Editing a nanobody against a MaoC-like dehydratase domain

The target was a MaoC-like dehydratase domain-containing protein from Virgibacillus dokdonensis, possibly just its N-terminal domain.

Target sequence: MRYRQQIKLTNAWIKRYAQSIGAPLQQKNNAFIAPSTMPTIFWQCFPNPPLHNCVVIHGSQQFIYSKPLVSGMVLDCELTLVKRKKLDTYTFFVFELTCKYNNCICVVSTITLKQVGVSTEVKSNK

Starting nanobody sequence: EVQLLESGGGLVQPGGSLRLSCAASGRISDLDKVAWFRQAPGKERELVSEIAIGDIIYYADSVKGRFTISRDNSKNTLYLQMNSLKPEDTAVYYCNAQRYRRGVLRAYWGQGTLVTVSS

The two are predicted to dock like this:
């Protein structure tokens, strides 16, 4: 399964993320440089991941950068399900996230997620 | 824990408009993703529209140009403006939110509000 999304990096978003992790805010040429861990949250930008009904624990994250991410970029991102393994009490997912700018790879990230339990479903007027 | 309560559903004629509201018990600005889903009788629940992290907005193809999602952080409320309604839009509409904290993602659902589009 592959999911595609354009992700716009704004000044406000980079500032908010940097503050949330206690990282210093760095600038270059009137643009903010995204902290190197910021792609950790990009998987949440995708509208139809199979995880919206789940309790999900973020396991591990790897990043391979070719170009830093800066504010003003509109990234062409692809999220690919690489591995799914069901265990007794949870399911492991491994996703690969590729973010491109002007058709050039900026970062490739591997994201491990652990699905435990099921989100509270709506008790509808059935 | 986040509680979501939808309102604004009802009966409307084809071509009409409705505005759905979803009140959140916590700060809506602390939610990483907020969304509207719908479920027609005998069908699976489907994503209608969402505001994702980074303020990325999505619309299902079936509602593009007719529906508008928005939120008002000062009122802790998510909205869905539905214009040019069609009988195919008849469904129970659900508010959904996701919160990501300390490596854990949790999803929350409202109870739903019925929208009926009929002559």
């Amino acid at each position: 399964m592959r999911y595609r999304q354009q992700i716009k990096l704004t000044n406000a978003w980079i500032k908010r993320y940097a503050q949330s992790i206690g990282a210093p805010l760095q600038q270059k040429n009137n643009a903010f440089i995204a902290p190197s861990t910021m792609p950790t949250i990009f998987w949440q930008c995708f509208p139809n991941p199979p995880l919206h009904n789940c309790v999900v624990i973020h396991g591990s994250q790897q990043f391979i950068y070719s170009k830093p991410l800066v504010s003003g970029m509109v990234l062409d991102c692809e999220l690919t399900l690489v591995k799914r393994k069901k265990l007794d009490t949870y399911t492991f997912f491994v996703f690969e996230l590729t973010c491109k700018y002007n058709n050039c790879i900026c970062v490739v990230s591997t994201i491990t997620l652990k699905q435990v339990g099921v989100s509270t479903e709506v008790k509808s007027n059935k | 824990e986040v509680q979501l309560l939808e309102s604004g559903g009802g009966l409307v004629q084809p071509g009409g408009s409705l505005r759905l509201s979803c009140a959140a018990s916590g700060r809506i600005s602390d939610l990483d993703k907020v969304a509207w889903f719908r479920q027609a009788p005998g069908k699976e629940r489907e994503l209608v529209s969402e505001i994702a992290i980074g303020d990325i907005i999505y619309y299902a193809d079936s509602v593009k140009g007719r529906f508008t999602i928005s939120r008002d952080n000062s009122k802790n409320t998510l909205y869905l403006q539905m214009n040019s309604l069609k009988p195919e839009d008849t469904a129970v509409y659900y508010c959904n939110a996701q919160r990501y904290r300390r490596g854990v993602l949790r999803a929350y659902w409202g109870q739903g509000t019925l929208v009926t589009v009929s002559s």

The site comprised the target's strand around Q5, helical W13, a stretch of helix, loop and strand from I41 to H58, and a loop near S119. Numbering runs sequentially along each chain rather than following an antibody scheme. Every structure, gain, loss and tie described here was computed, not measured.

Trial 1 made V104A and L105F in the binder's CDR3. The starting design had no reliable pose, so neither old residue had known contacts. Checked in silico, the pair looked like a downgrade. The variant also lacked a reliable pose, leaving no structural explanation.

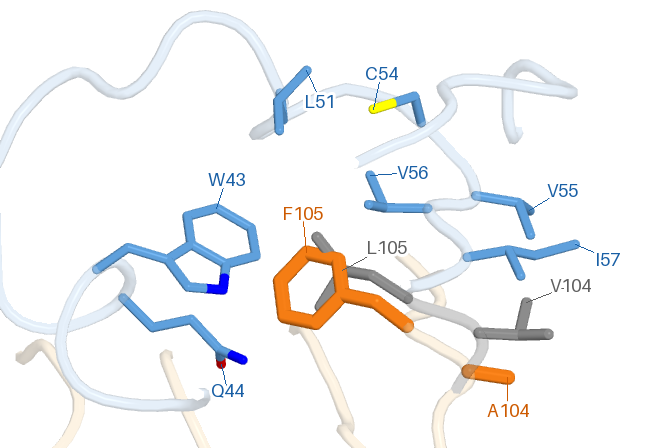
V104A and L105F near target W43, L51 and V55 to I57, with old side chains gray, new ones orange and target residues blue. Throughout, dashed lines are the polar contacts of just the one model drawn; the text goes by what most predictions agree on, which may be fewer bonds.

Trial 2 made Q98D in CDR3, where the glutamine's partners were likewise unknown. The predicted grip on the target loosened. Aspartate is shorter and negatively charged, but with the pose still uncertain, neither property could be blamed.

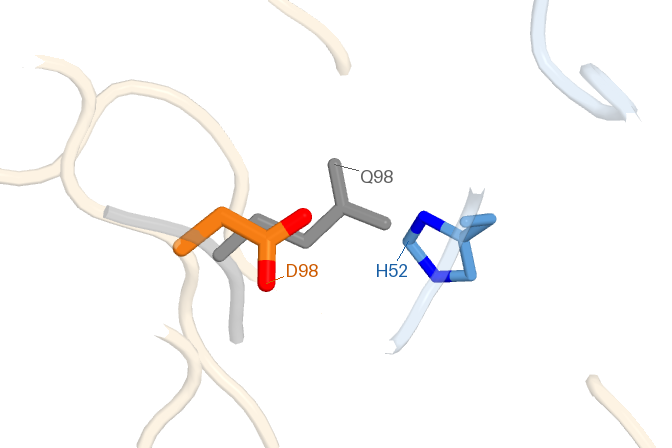
Q98D near target H52.

Trial 3 made Y58W in CDR2, replacing a tyrosine with no established contacts. Carrying it, the binder was predicted to bind better than the start, and it became the running best. A credible pose emerged, with the tryptophan against target P47. Proline rings stack well on aromatic faces, and the broader indole may have helped settle the binder.

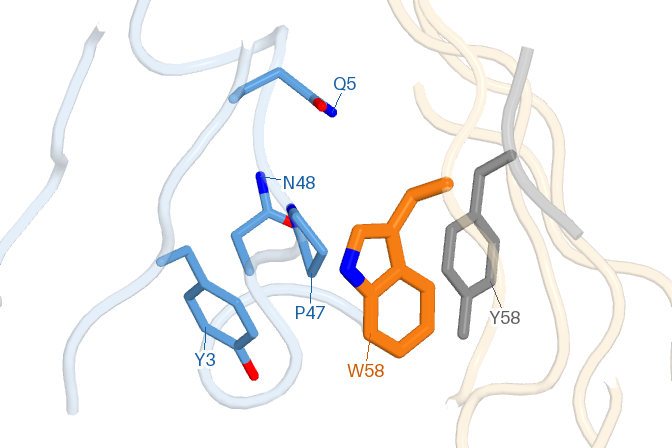
Y58W with target Y3, Q5, P47 and N48.

Trial 4 made D32N in CDR1, where the aspartate only grazed target Q44. In silico it looked like a wash, and it was not kept. The asparagine hydrogen-bonded to Q44, but binder Q98 lost its bond to target N48, and binder W109 its bond to the backbone of target H52. The gain and losses may have cancelled.

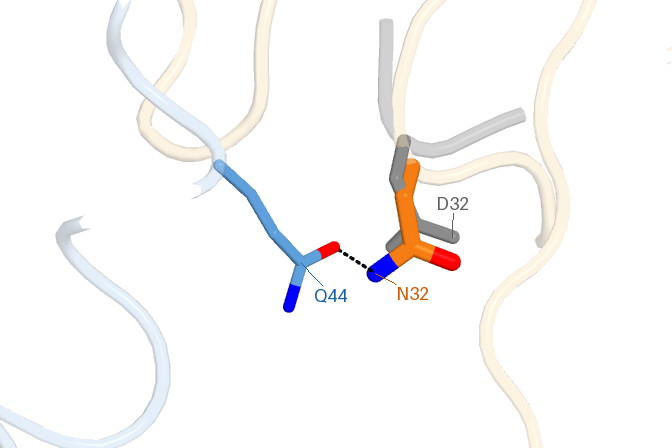
D32N beside target Q44.

Trial 5 made R106F and A107I in CDR3. The arginine brushed target C54 and V55, while the alanine rested on target H52 and hydrogen-bonded through its backbone to target S119. The modelled grip loosened sharply. No dependable pose remained. Crowding at position 107 was one possible cause, though the edits could not be separated.

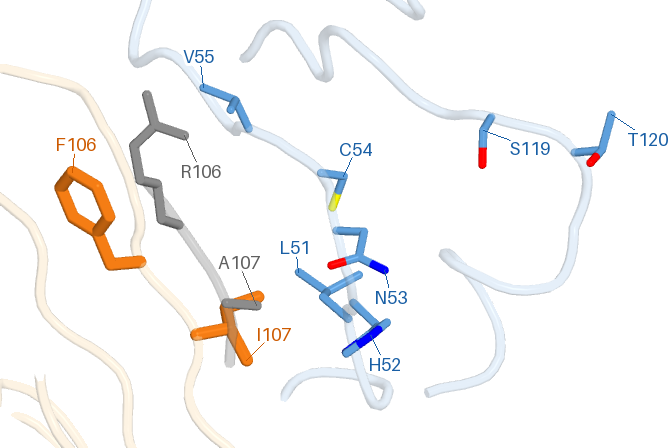
R106F and A107I near target H52, C54, V55 and S119.

Trial 6 made Q98N, shortening the binder side chain that hydrogen-bonded to target N48. This variant was predicted to bind far worse than the running best. Its pose became uncertain. Asparagine keeps the amide, so reach probably mattered, although trial 4 had lost the same bond without an overall penalty.

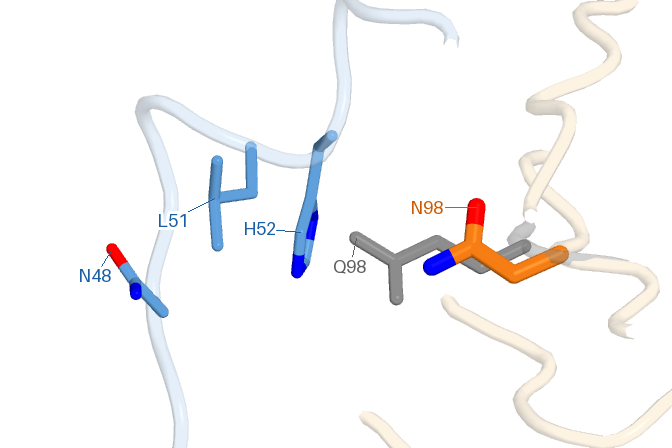
Q98N near target N48, L51 and H52.

Trial 7 combined Q98V and A107L, replacing the binder's glutamine at target N48 and its alanine at target H52 and S119. The computation showed a large downgrade. Again there was no trustworthy pose. Losing the amide or adding bulk could each have been responsible.

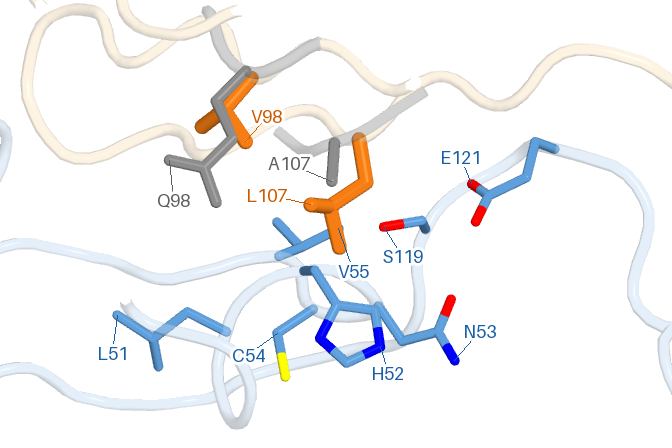
Q98V and A107L, laid onto the earlier design's pose, near target L51 to V55 and S119.

Trial 8 paired D32N with E50M in CDR2. The aspartate lightly touched target Q44, and the glutamate lay against target P47. The predicted grip tightened, and both edits entered the running best. Binder N32 hydrogen-bonded to Q44 and nestled against it, while binder M50 covered target F46 as well as P47. The Q98 and W109 bonds dropped out as in trial 4, along with binder I53's contact with target C45. Methionine plausibly suited this nonpolar patch, but it had not been tested without D32N.

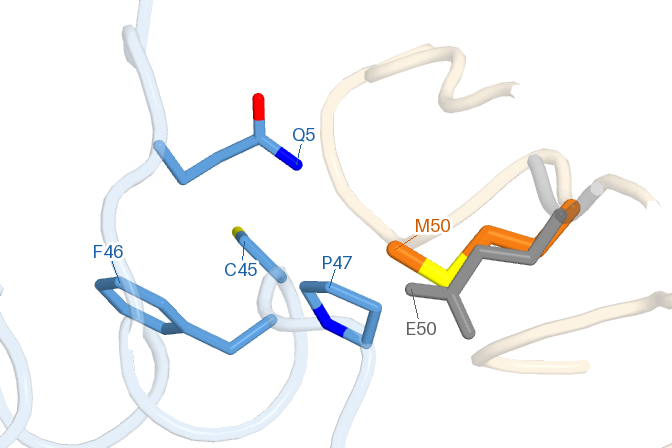
E50M beside target C45, F46 and P47.

Trial 9 made I56R in CDR2, where the isoleucine sat against target Q5, I7 and C45. With arginine there, the binder was expected to bind far worse than the running best. The new side chain kept C45 and reached target W13 but left Q5 and I7, while binder I53 lost touch with W13. Binder N96 and Q98 gained hydrogen bonds, which evidently did not compensate. A long, charged residue probably fitted this largely nonpolar spot poorly.

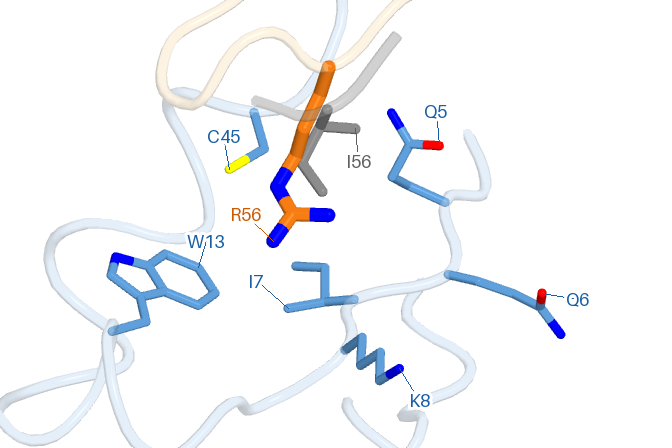
I56R among target Q5, I7, W13 and C45.

Trial 10 made G54I in CDR2, where the glycine barely reached target W13. In silico it looked like an upgrade, and it was carried forward. The isoleucine pressed against target W13 and C45, probably burying surface that glycine could not cover. Binder I53 shifted from W13 to C45, binder W58 reached target Y3, and binder Q98 regained its bond to target N48. Binder N32 lay less closely against target Q44, and binder Y100 lost a hydrogen bond to target H58.

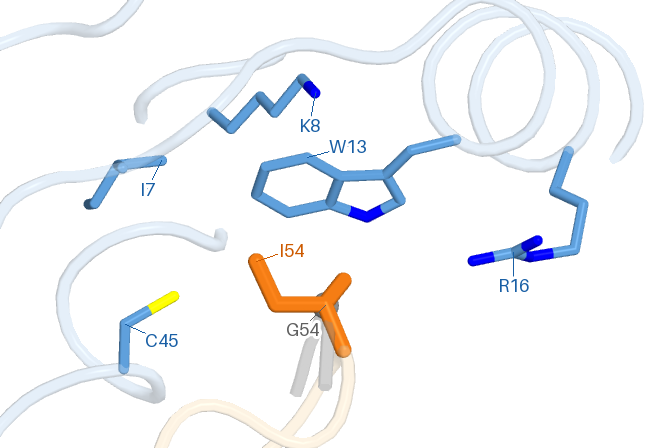
G54I near target I7, W13 and C45.

Trial 11 made I56L, replacing the binder isoleucine that now touched target Q5 and C45. The computed grip loosened. Leucine held C45 but lost Q5, as arginine had. Since leucine is equally large and also nonpolar, isoleucine's branching near the backbone seemed to matter.

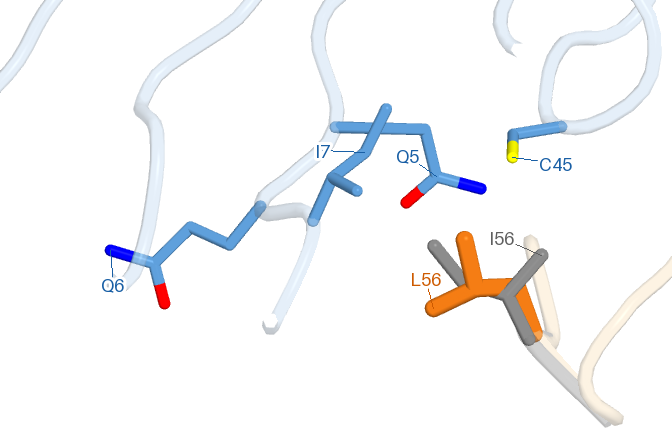
I56L near target Q5, I7 and C45.

Trial 12 made Y100S in CDR3, where the tyrosine leaned on target W43 and Q44. The variant was predicted to bind like the running best, and it was not adopted. Serine made no lasting contact, binder G103 lost its backbone bond with target H58, and binder L105 left target L51. The contacts did not explain why these losses cost so little.

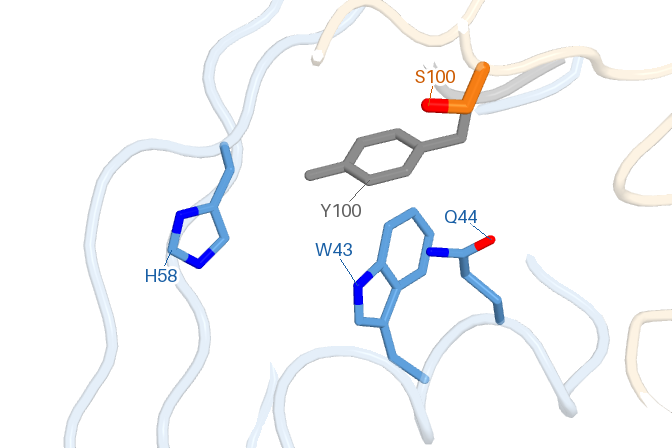
Y100S near target W43, Q44 and H58.

Trial 13 made A107Q, changing only the binder alanine at target H52 and S119. Checked in silico, it looked like a large downgrade. Glutamine bonded to the backbone of target L51 but gave up both of alanine's partners. Binder Y100 gained contact with target H58, while binder W58, Q98 and L105 lost target Y3, N48 and L51, respectively. Together with the isoleucine and leucine variants, this suggested little room at position 107.

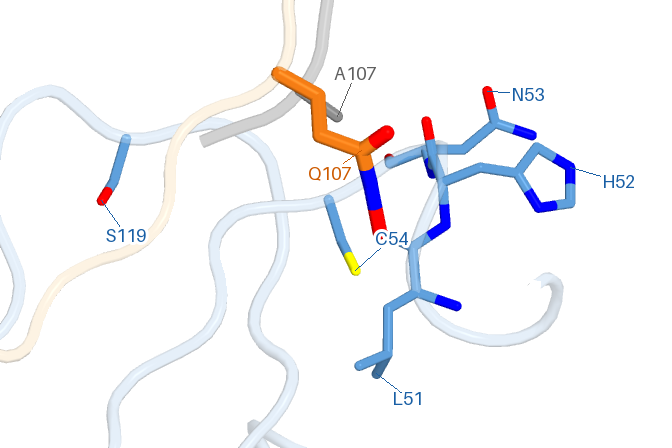
A107Q near target L51, H52 and S119.

Trial 14 made M50E, returning the binder methionine on target F46 and P47 to glutamate. The predicted grip neither tightened nor loosened, and methionine stayed. Glutamate kept only P47, binder K33 lost its bond to target N48, and binder I56 left target Q5. Methionine was therefore dispensable with I54 present, and the gain in trial 8 could not safely be assigned to either edit alone.

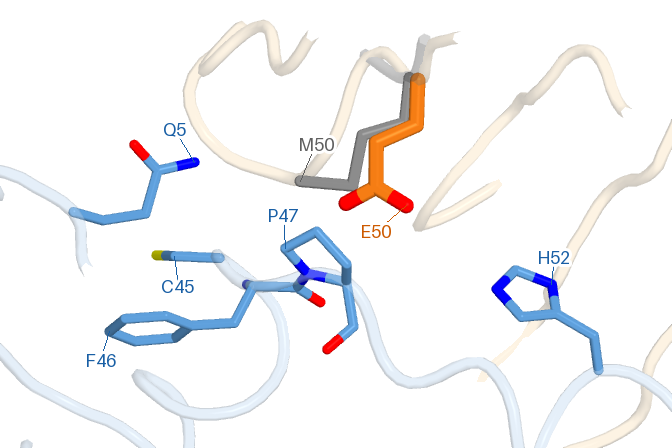
M50E beside target F46 and P47.

Trial 15 made G103R and L105V in CDR3. The glycine shared a backbone hydrogen bond with target H58, while the leucine shared one with target V56 and lay against target W43, L51 and V56. Carrying both edits, the binder was predicted to bind worse than the running best. The backbone bonds survived and binder Y100 gained contact with target H58, but valine fell short of L51. That contact had also vanished harmlessly in trial 12, so the cause remained unclear.

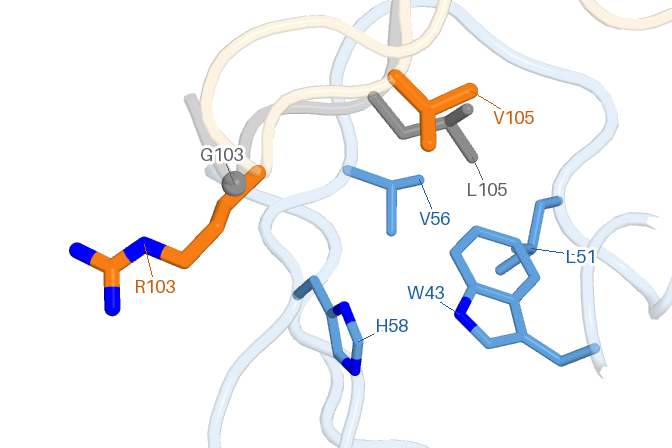
G103R and L105V near target W43, L51, V56 and H58.

The best design overall came from trial 10 and carried D32N, E50M, G54I and Y58W. It was predicted to bind far better than the start, with a confidently modelled interface.

Final sequence: EVQLLESGGGLVQPGGSLRLSCAASGRISDLNKVAWFRQAPGKERELVSMIAIIDIIWYADSVKGRFTISRDNSKNTLYLQMNSLKPEDTAVYYCNAQRYRRGVLRAYWGQGTLVTVSS

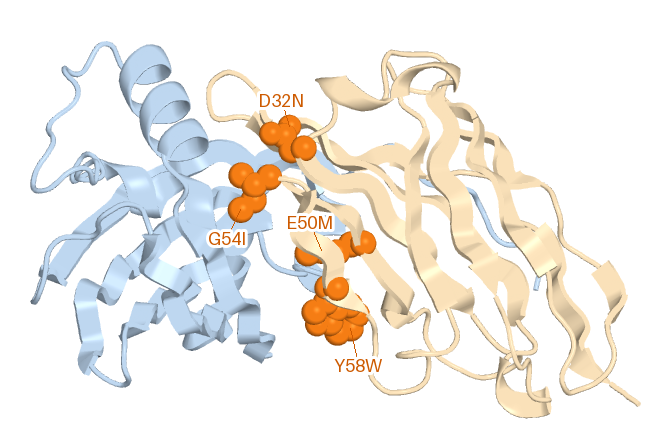
The final complex, with the target pale blue, the binder pale orange and side chains that differ from the start as orange spheres.

The predictions favored nonpolar CDR2 side chains over target W13, C45 and P47: tryptophan at binder position 58, isoleucine rather than glycine at 54, and isoleucine at 56, where it also reached target Q5. In CDR3 they favored glutamine at 98, near target N48, and a small alanine at 107, against target H52, which binder F37, N96 and W109 also engaged. Binder G103 and L105 paired backbones with the target's strand at H58 and V56, and their side chains appeared best left alone, though they were only changed in paired edits. Binder positions 32, 50 and 100 each tolerated the single swap tested. The edits to avoid, by these predictions, were bulk at 107, a shorter residue at 98, and arginine or leucine at 56.